Client: The target is the DUF2147 domain-containing protein from a Leptospiraceae bacterium, possibly one domain of it.
Target sequence: MKSCFKRSNVRASLVLFVFFVSASLPAQTPVGVWQTIGDKGEDKGKVLSHIQIYEYDGKIGAKVAKLLKDPDAKCHADCPGNKANAPILGMNIMWGLKKTGDSKWEGEMLDPEDGLVYNCILSVNGNKLTVRGYDRFSPVSRTQTWLRLN
Starting binder sequence: MSLVEEAKELLRRVGGFFFDPVRGESFRAVEEGKVDPELAKRLLENYKDDPFITEEDIEFLRKIASQ

A model of the two together, with the target as the first chain:
């Protein structure tokens, strides 16, 4: 990354401390690999999957990088189009996410277990990703925290 | 509402987003018509404290679990 560091002083230039990467990332981003963690019942505390979140065309998407339990799981019959009954591993399950706030992105998310597409909101705080899914016409919403893997 | 339909509606409200294996396995069992005591006990164990499960849902599951 280059910045326009032709500031005067500085650099002595600059470059006093070549900079490196800034002390913290300039803006937090959801890009990376995240772990989903079971939060109730028999799966509580277990890593259930890895989700790779990536950038494309100025937007954010996500795909299933790993399933730790039932790696041969299939998308529900109600999943849209050719995702119906298709393997969940490798599937794109979020798309069209655009930045809507300082650490917030919004778009669509497929839940492969019921086959429904929800609106989703991602909020990044360091190594934690808050994922909220909701349907505009229902009071039901779900929120999970995913943990950054590397 | 049939047992299958009621169980499916319950499963649409409860659980974690994205890859909840208990929920996924339960959907498959329910869609095969297997709404039996073992399934009901599993759903109670996993979801009785879910914010979207109702008292009616819990009673529905308890009735099946006691068969």
């Amino acid at each position: 990354m280059k910045s326009c560091f032709k500031r005067s002083n500085v650099r002595a230039s600059l470059v006093l401390f070549v900079f490196f990467v800034s002390a913290s990332l300039p803006a937090q981003t959801p890009v990376g690999v995240w772990q989903t963690i079971g939060d109730k019942g028999e799966d509580k505390g277990k890593v259930l999957s890895h989700i790779q979140i990536y950038e494309y065309d100025g937007k954010i998407g996500a795909k299933v990088a790993k399933l730790l339990k039932d790696p041969d799981a299939k998308c529900h019959a109600d999943c849209p189009g050719n995702k119906a009954n298709a393997p969940i591993l490798g599937m794109n399950i979020m798309w069209g996410l655009k930045k809507t706030g300082d650490s917030k992105w919004e778009g669509e998310m497929l839940d492969p277990e019921d086959g429904l597409v929800y609106n989703c909101i991602l909020s990044v705080n360091g190594n934690k990703l808050t994922v909220r899914g909701y349907d505009r016409f229902s009071p039901v919403s779900r929120t999970q925290t995913w943990l950054r893997l590397n | 509402m049939s047992l299958v339909e009621e169980a499916k509606e319950l499963l649409r409200r409860v659980g974690g987003f994205f890859f909840d294996p208990v929920r996924g396995e339960s959907f498959r069992a329910v869609e095969e018509g297997k709404v039996d005591p073992e399934l009901a006990k599993r759903l109670l164990e996993n979801y009785k404290d879910d914010p979207f499960i109702t008292e009616e849902d819990i009673e529905f599951l308890r009735k099946i679990a006691s068969q």
Every structure here, and every change in binding, is a computational model's prediction, not an observation.

Client: The first candidate carries p.Val22Lys and p.Arg23Lys, neighbours in the binder's helix 2. How does it fare?

Consultant: It is predicted to be strongly deleterious, so the template stays. Val22 packs against the target's Glu42, and Arg23 forms salt bridges with its Asp111 and Asp114. The model can't place the edited binder reliably, so no new contacts can be read. Charge alone doesn't explain the result, since lysine is also positive.

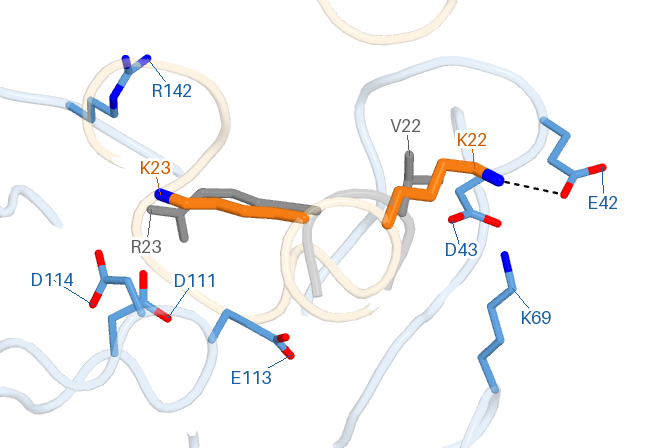
p.Val22Lys and p.Arg23Lys, with the old side chains in gray, the new ones in orange and target residues including Glu42, Asp111 and Asp114 in blue. Each close-up shows one of several predicted models, with close polar atoms joined by dashes; some don't hold up in repeat predictions, and the text doesn't count them.

Client: What about p.Phe18Pro, in the loop before helix 2, with p.Glu45Asp in helix 3?

Consultant: Predicted binding is essentially unchanged, and the template is kept. Phe18 sits among the target's Ile51, Val64, Ile93, Pro112 and Trp146; Pro18 keeps Trp146 and touches Met109 and Asp111 instead. Glu45 lies near target Glu42, a like charge, while Asp45 has no steady contact. Both residues at position 18 are nonpolar, which may be why the swap is tolerated.

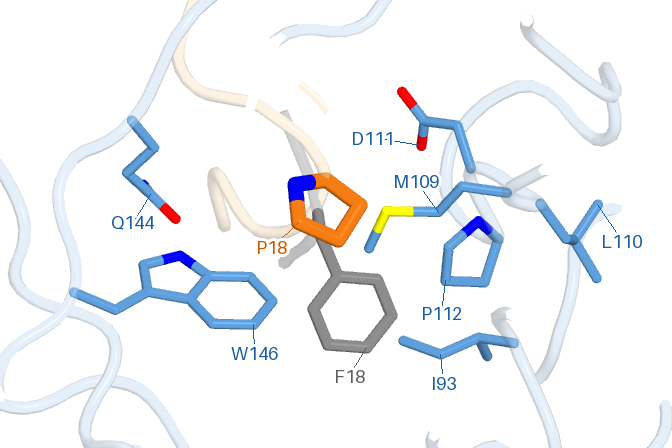
p.Phe18Pro beside target residues including Met109, Asp111 and Trp146.

Client: Next, p.Val22Arg in helix 2 and p.Phe52Val in the loop after helix 3?

Consultant: This pair is expected to hurt, and the template stands. Arg22 gains salt bridges with the target's Glu42 and Asp43, but also lies near Lys69, another positive charge. Val52 keeps Phe52's packing on Val140 and loses Ser141. Meanwhile the unedited Phe18 trades Ile51, Ile93 and Pro112 for Met109, Val131 and Gln144. The new salt bridges evidently don't make up for the rest, though neither edit can be blamed alone.

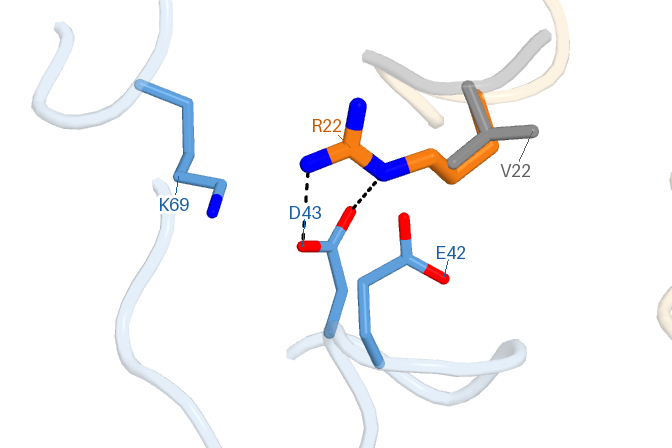
p.Val22Arg near the target's Glu42, Asp43 and Lys69.

Client: And p.Phe18Tyr with p.Phe52Tyr, each adding a hydroxyl to an aromatic ring?

Consultant: Predicted binding is reduced, so neither edit is carried forward. Tyr18 keeps the target's Ile93 and Trp146 and picks up Met94 and Met109, but leaves Ile51, Val64 and Pro112. Tyr52 still packs on Val140 and Ser141, and its side chain adds a hydrogen bond to the Ser141 backbone. One possible reason is that a polar hydroxyl suits the greasy surroundings of position 18 poorly.

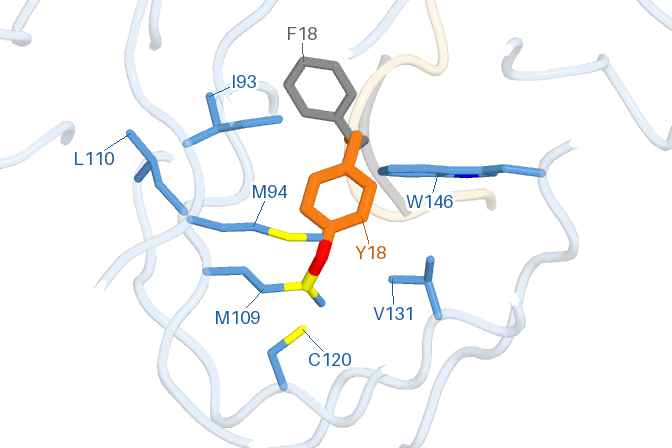
p.Phe18Tyr among target residues including Ile93, Met94, Met109 and Trp146.

Client: In the same loop, how do p.Gly16Leu and p.Phe19Tyr do together?

Consultant: They are predicted to be beneficial, and this candidate becomes the template. Gly16 hardly meets the target, whereas Leu16 packs on Asp39 and Gln144. Tyr19 keeps Phe19's packing on Leu48 and Leu67, gives up Lys69, and bonds through its side chain to the Asp70 backbone. The gain comes despite losing Gly15's backbone hydrogen bond to Arg142 and Arg28's salt bridge with Asp70. The added contacts plausibly help, but the pair can't be separated.

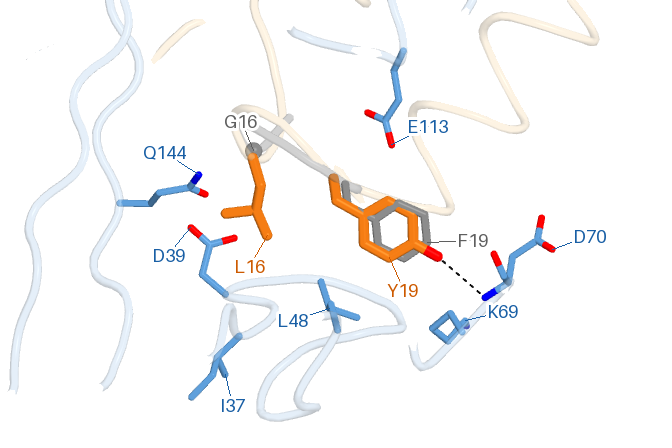
p.Gly16Leu and p.Phe19Tyr, with target residues including Asp39, Leu48, Asp70 and Gln144.

Client: Now p.Leu16Gly, which restores the original glycine, alongside p.Pro21Tyr at the start of helix 2?

Consultant: Predicted binding is greatly reduced, and the template keeps Leu16 and Pro21. Gly16 gives up the packing on the target's Asp39 and Gln144. Tyr21 retains Pro21's contacts with Leu48 and Lys69 and bonds to the Asp70 backbone, but Tyr19 loses its own bond there. The new tyrosine may simply be taking over that bond rather than adding one.

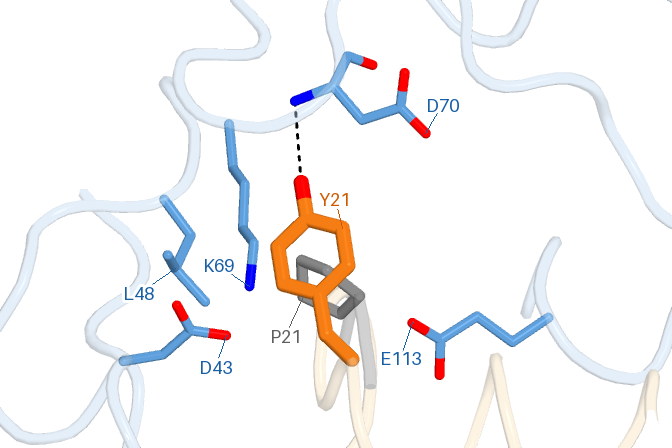
p.Pro21Tyr beside target residues including Leu48, Lys69 and Asp70.

Client: What do p.Arg13Leu in helix 1 and p.Glu31Lys in helix 2 do?

Consultant: Together they are predicted to be very harmful; the template is unchanged. Arg13 packs on the target's Val140, and Glu31 packs on His76 and hydrogen-bonds to it. With the edits, the predicted pose is too uncertain to show what replaces those contacts, so the cause stays open.

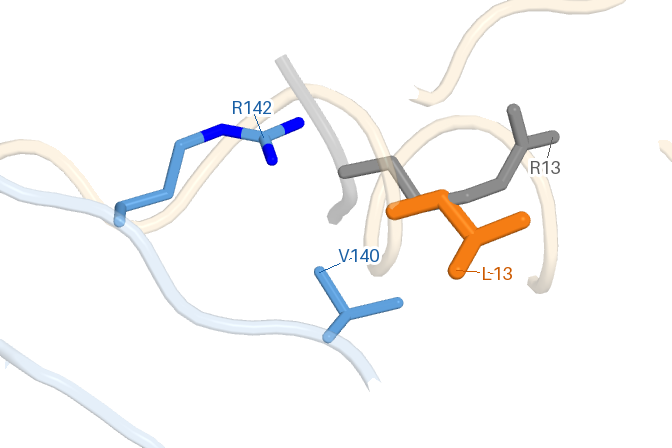
p.Arg13Leu near the target's Val140 and Arg142.

Client: And a milder change at that glutamate, p.Glu31Asp, with p.Asp50Thr in the loop after helix 3?

Consultant: It is still expected to hurt badly, and the template remains. Glu31 contacts the target's His76, while Asp50 forms a salt bridge with Lys40. The model loses confidence in how this candidate docks. Threonine carries no charge and can't replace that salt bridge, which may contribute; the share due to Asp31 is unknown.

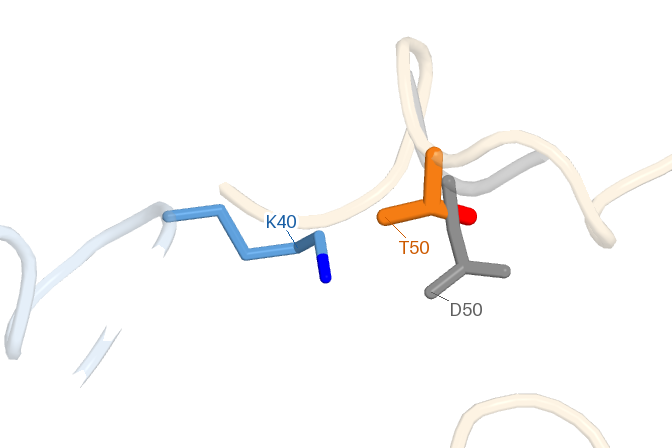
p.Asp50Thr by the target's Lys40, with the variant laid onto the earlier design's pose.

Client: How about p.Val22His and p.Phe27Arg, both in helix 2?

Consultant: The pair is predicted to be strongly deleterious, leaving the template in place. His22 swaps packing on the target's Glu42 for a hydrogen bond to Asp43. Arg27 still packs on Asp114, and its side chain bonds to the Glu113 backbone. Elsewhere, Arg13 loses Val140 and Leu16 loses Gln144. A positive charge should suit this acidic patch, so the local contacts don't explain so large a drop.

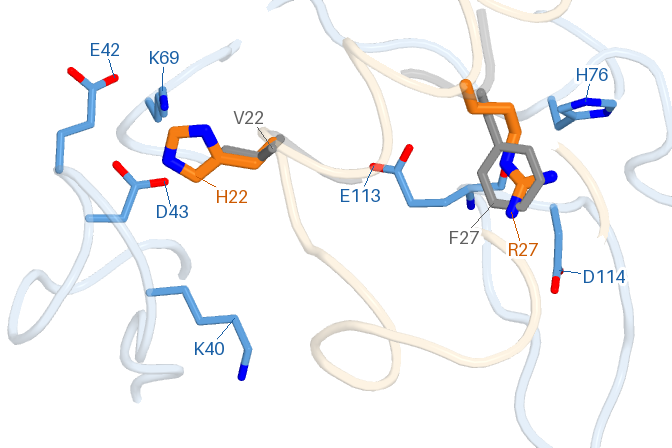
p.Val22His and p.Phe27Arg, with target residues including Glu42, Asp43, Glu113 and Asp114.

Client: Then p.Arg28Ala in helix 2 and p.Arg42Glu in helix 3?

Consultant: Predicted binding falls sharply, and the edits are dropped. Arg28 only grazes the target's Asp70 in this template, but the binder's Arg42 makes a salt bridge with the target's Glu42. No dependable pose emerges for the candidate. Reversing the charge at position 42 would set glutamate against glutamate, a likely source of repulsion, though Ala28 may matter too.

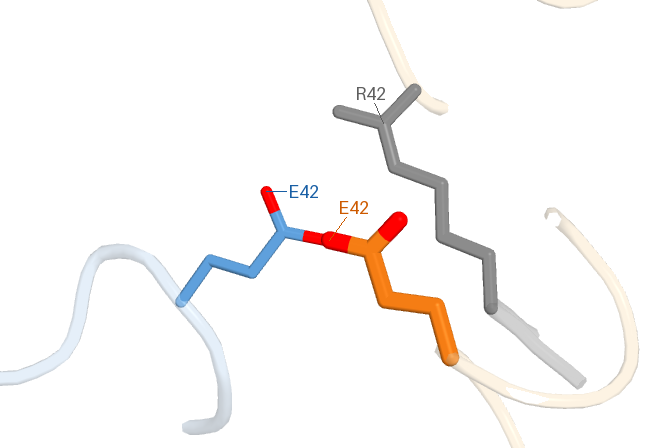
p.Arg42Glu facing the target's Glu42, with the variant laid onto the earlier design's pose.

Client: Suppose position 42 becomes neutral instead: p.Arg42Leu, with p.Leu11Trp in helix 1?

Consultant: This too is predicted to be very harmful, and the template holds. Leu11 makes only slight contact with the target's Arg142. Leu42 can't form Arg42's salt bridge with the target's Glu42, a plausible part of the loss. The edited complex isn't modelled with confidence, so Trp11's effect can't be judged.

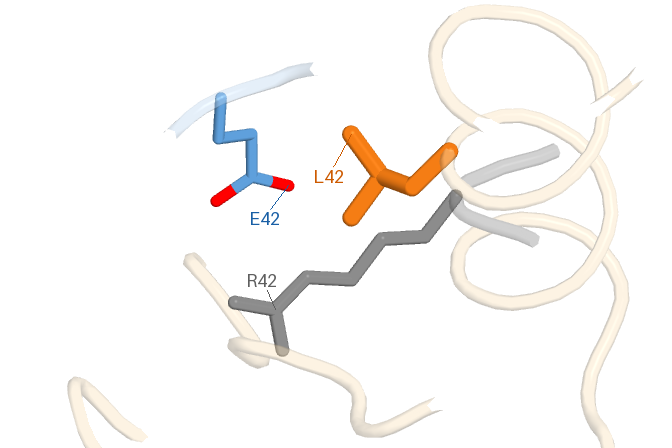
p.Arg42Leu facing the target's Glu42, with the variant laid onto the earlier design's pose.

Client: What happens with p.Phe18Val in the loop and p.Phe27Ile in helix 2, two smaller nonpolar side chains?

Consultant: Predicted binding is improved, and the template now takes both. Val18 gives up the target's Ile51, Val64 and Pro112, but holds Ile93, packs on Trp146 and gains a backbone hydrogen bond to Asp111. Ile27 keeps Asp114 and drops Glu113. Gly15 also regains its backbone bond to Arg142. Smaller nonpolar side chains seem to suit these sites, although the pair leaves their shares unresolved.

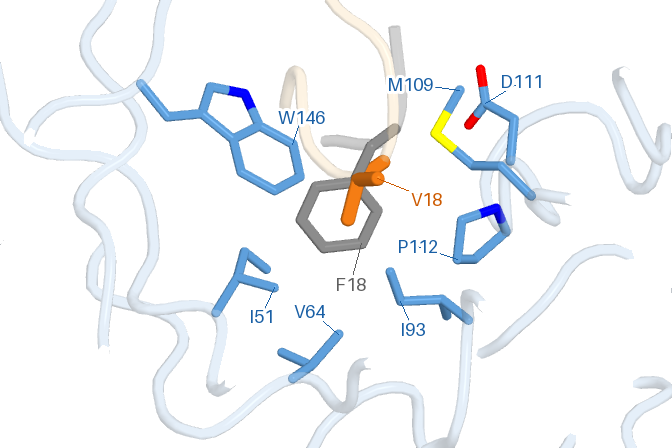
p.Phe18Val among target residues including Ile93, Asp111 and Trp146.

Client: And p.Phe52Asn in the loop after helix 3, with p.Lys63Arg in helix 4?

Consultant: This candidate is predicted to be helpful and becomes the template. Asn52 still packs on the target's Val140 and loses packing on Ser141 and Arg142, while its side chain hydrogen-bonds to the Ser141 backbone. Position 63 has no steady target contact before or after. The polar side chain at 52 is therefore the likelier contributor, but that isn't isolated.

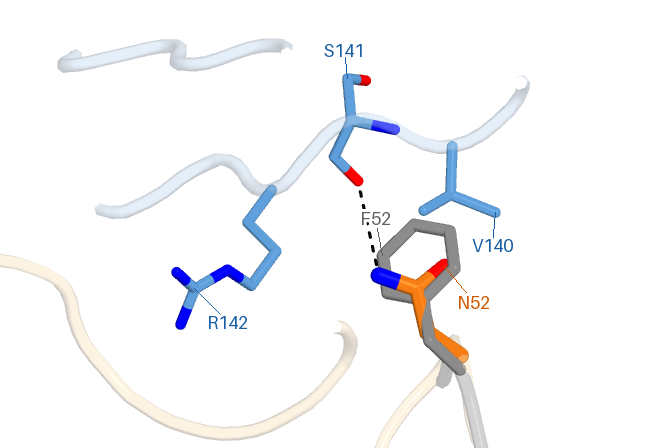
p.Phe52Asn beside the target's Val140, Ser141 and Arg142.

Client: How do p.Val14Ile, in the loop after helix 1, and p.Arg23Leu in helix 2 compare?

Consultant: They are expected to hurt badly, so the template stays. Ile14 keeps Val14's backbone hydrogen bond to the target's Arg142. Leu23, however, has no steady contact, where Arg23 forms salt bridges with Asp111, Glu113 and Asp114. The whole pose shifts, and Arg12, Arg13 and Gly15 lose contacts as well. Losing a positive charge opposite three acids is a reasonable suspect.

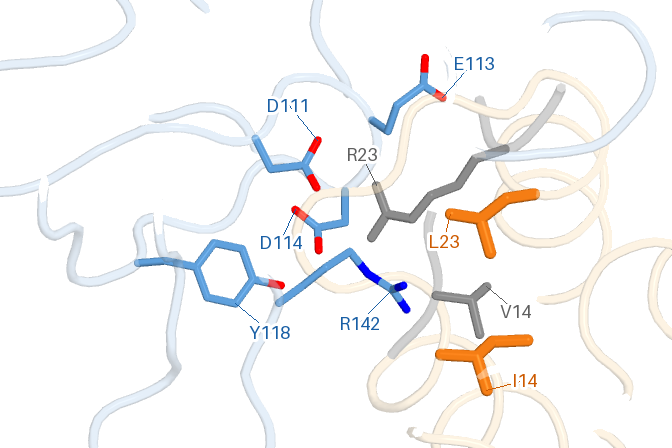
p.Val14Ile and p.Arg23Leu, with target residues including Asp111, Glu113, Asp114 and Arg142.

Client: What of p.Ile27Tyr in helix 2 and p.Asn46Glu in helix 3?

Consultant: A large drop in binding is predicted, and neither edit is kept. Ile27 packs on the target's Asp114; Asn46 packs on Glu42 and hydrogen-bonds to both its side chain and its backbone. The new arrangement can't be modelled reliably. Glu46 would bring a negative charge to target Glu42, which may repel it, but Tyr27 could also be at fault.

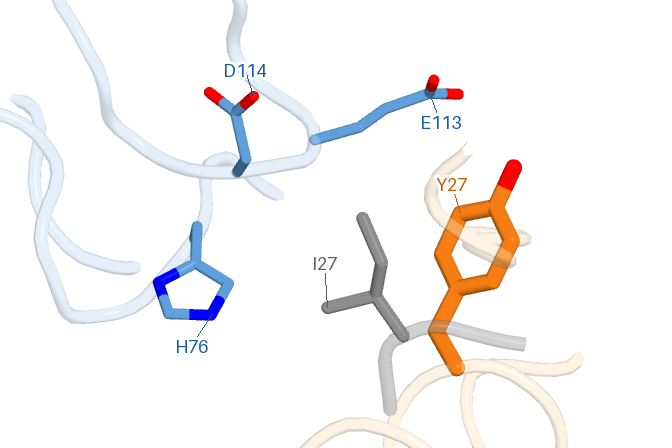
p.Ile27Tyr near the target's His76, Glu113 and Asp114, with the variant laid onto the earlier design's pose.

Client: And going smaller at 27, with p.Ile27Ala beside p.Val14Glu?

Consultant: Predicted binding is again much reduced; the template is untouched. Ala27 offers less nonpolar surface than Ile27, which packs on the target's Asp114. Val14 contributes a backbone hydrogen bond to Arg142, and whether Glu14 keeps it is unclear because the pose is uncertain. The contacts don't tell the two effects apart.

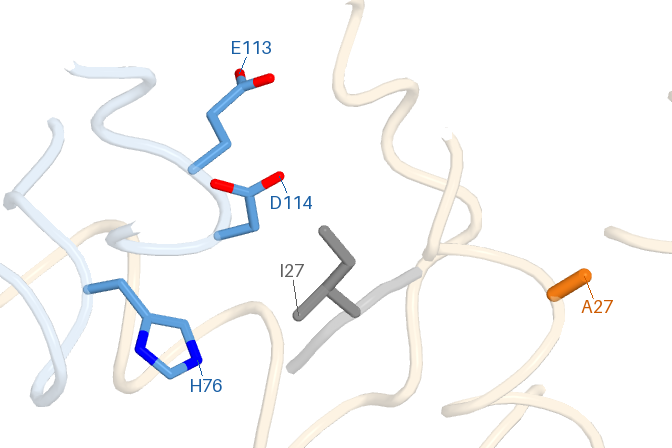
p.Ile27Ala near the target's His76, Glu113 and Asp114, with the variant laid onto the earlier design's pose.

Client: Consider p.Gly24Ala in helix 2 with p.Asp50Phe in the loop after helix 3.

Consultant: The combination is predicted to be deleterious, and the template persists. Ala24 packs on the target's Glu113, which Gly24 only brushes. Phe50 packs on Lys40 and Arg142 but can't keep Asp50's salt bridge with Lys40. Leu16 and Phe17 also rearrange, with Phe17 losing Met109 and Asp111. Trading a charge pair for packing may be a poor exchange here.

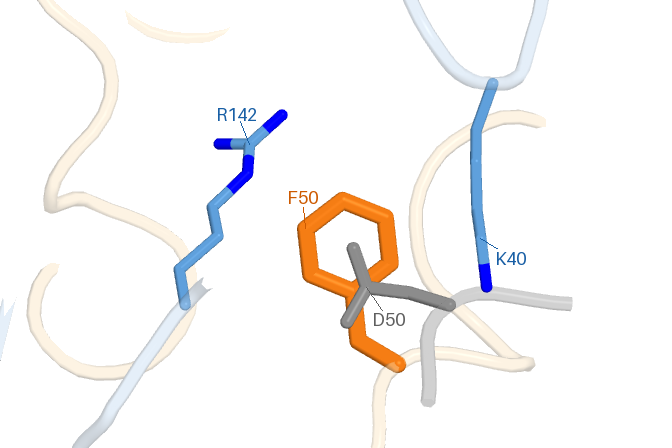
p.Asp50Phe by the target's Lys40 and Arg142.

Client: And p.Pro21Ile at the start of helix 2, with p.Asn52Asp in the loop after helix 3?

Consultant: It is predicted to be strongly deleterious, so the template isn't altered. Pro21 packs on the target's Leu48 and Lys69, and Asn52 packs on Val140 and bonds to the Ser141 backbone. No trustworthy pose shows what Ile21 or Asp52 does instead, so the loss has no clear explanation.

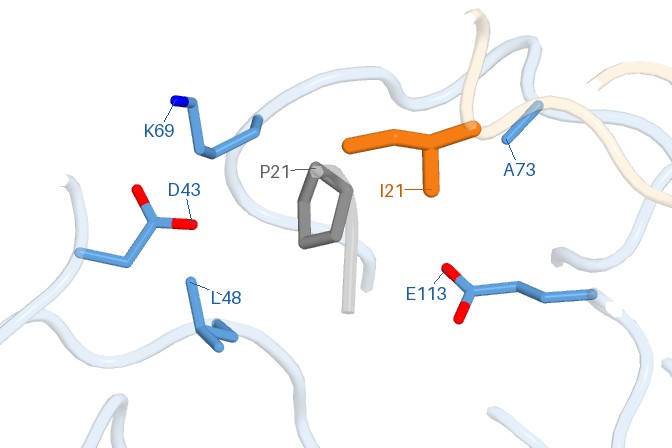
p.Pro21Ile near target residues including Leu48 and Lys69, with the variant laid onto the earlier design's pose.

Client: Which design stands as the overall best?

Consultant: The template that gained Asn52 and Arg63. It also carries Leu16, Val18, Tyr19 and Ile27, and is predicted to bind far better than the start.
Final binder sequence: MSLVEEAKELLRRVGLFVYDPVRGESIRAVEEGKVDPELAKRLLENYKDDPNITEEDIEFLRRIASQ

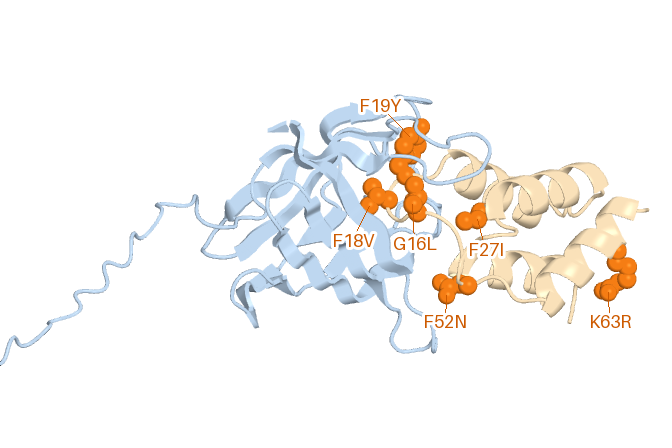
The whole final complex, with the target in pale blue, the binder in pale orange and the side chains that differ from the start as orange spheres.

Client: So what does this target want from a binder?

Consultant: The predictions favor a loop, binder residues 14 to 20, that lies against the target with mostly nonpolar side chains and several backbone hydrogen bonds. Position 18 favors a nonpolar residue: valine arrives with a gain, proline is neutral, and tyrosine comes with a loss. Leu16 and Tyr19 are favored as a pair, with Tyr19 reaching the Asp70 backbone.

Around the loop, charges should be matched. Arg23 faces the target's Asp111, Glu113 and Asp114; binder Arg42 faces target Glu42; Asp50 faces Lys40. Every candidate that changes one of these is predicted to be worse, though always with a second edit present. Even lysine at 23 fares badly, so positive charge may not be enough there.

Position 27 favors a mid-sized nonpolar side chain, isoleucine, over the arginine, tyrosine and alanine tried. Val22, Pro21 and Glu31 are best left alone, since each replacement tried sits in a losing pair. At 52, asparagine looks suitable, with a polar side chain that reaches the Ser141 backbone.

What to avoid is negative charge beside target Glu42, loss of the salt bridges, and the assumption that a new contact means a gain: Arg22 and Tyr21 both add contacts in candidates predicted to be worse. Because the edits come in pairs, these remain leanings, best checked one edit at a time.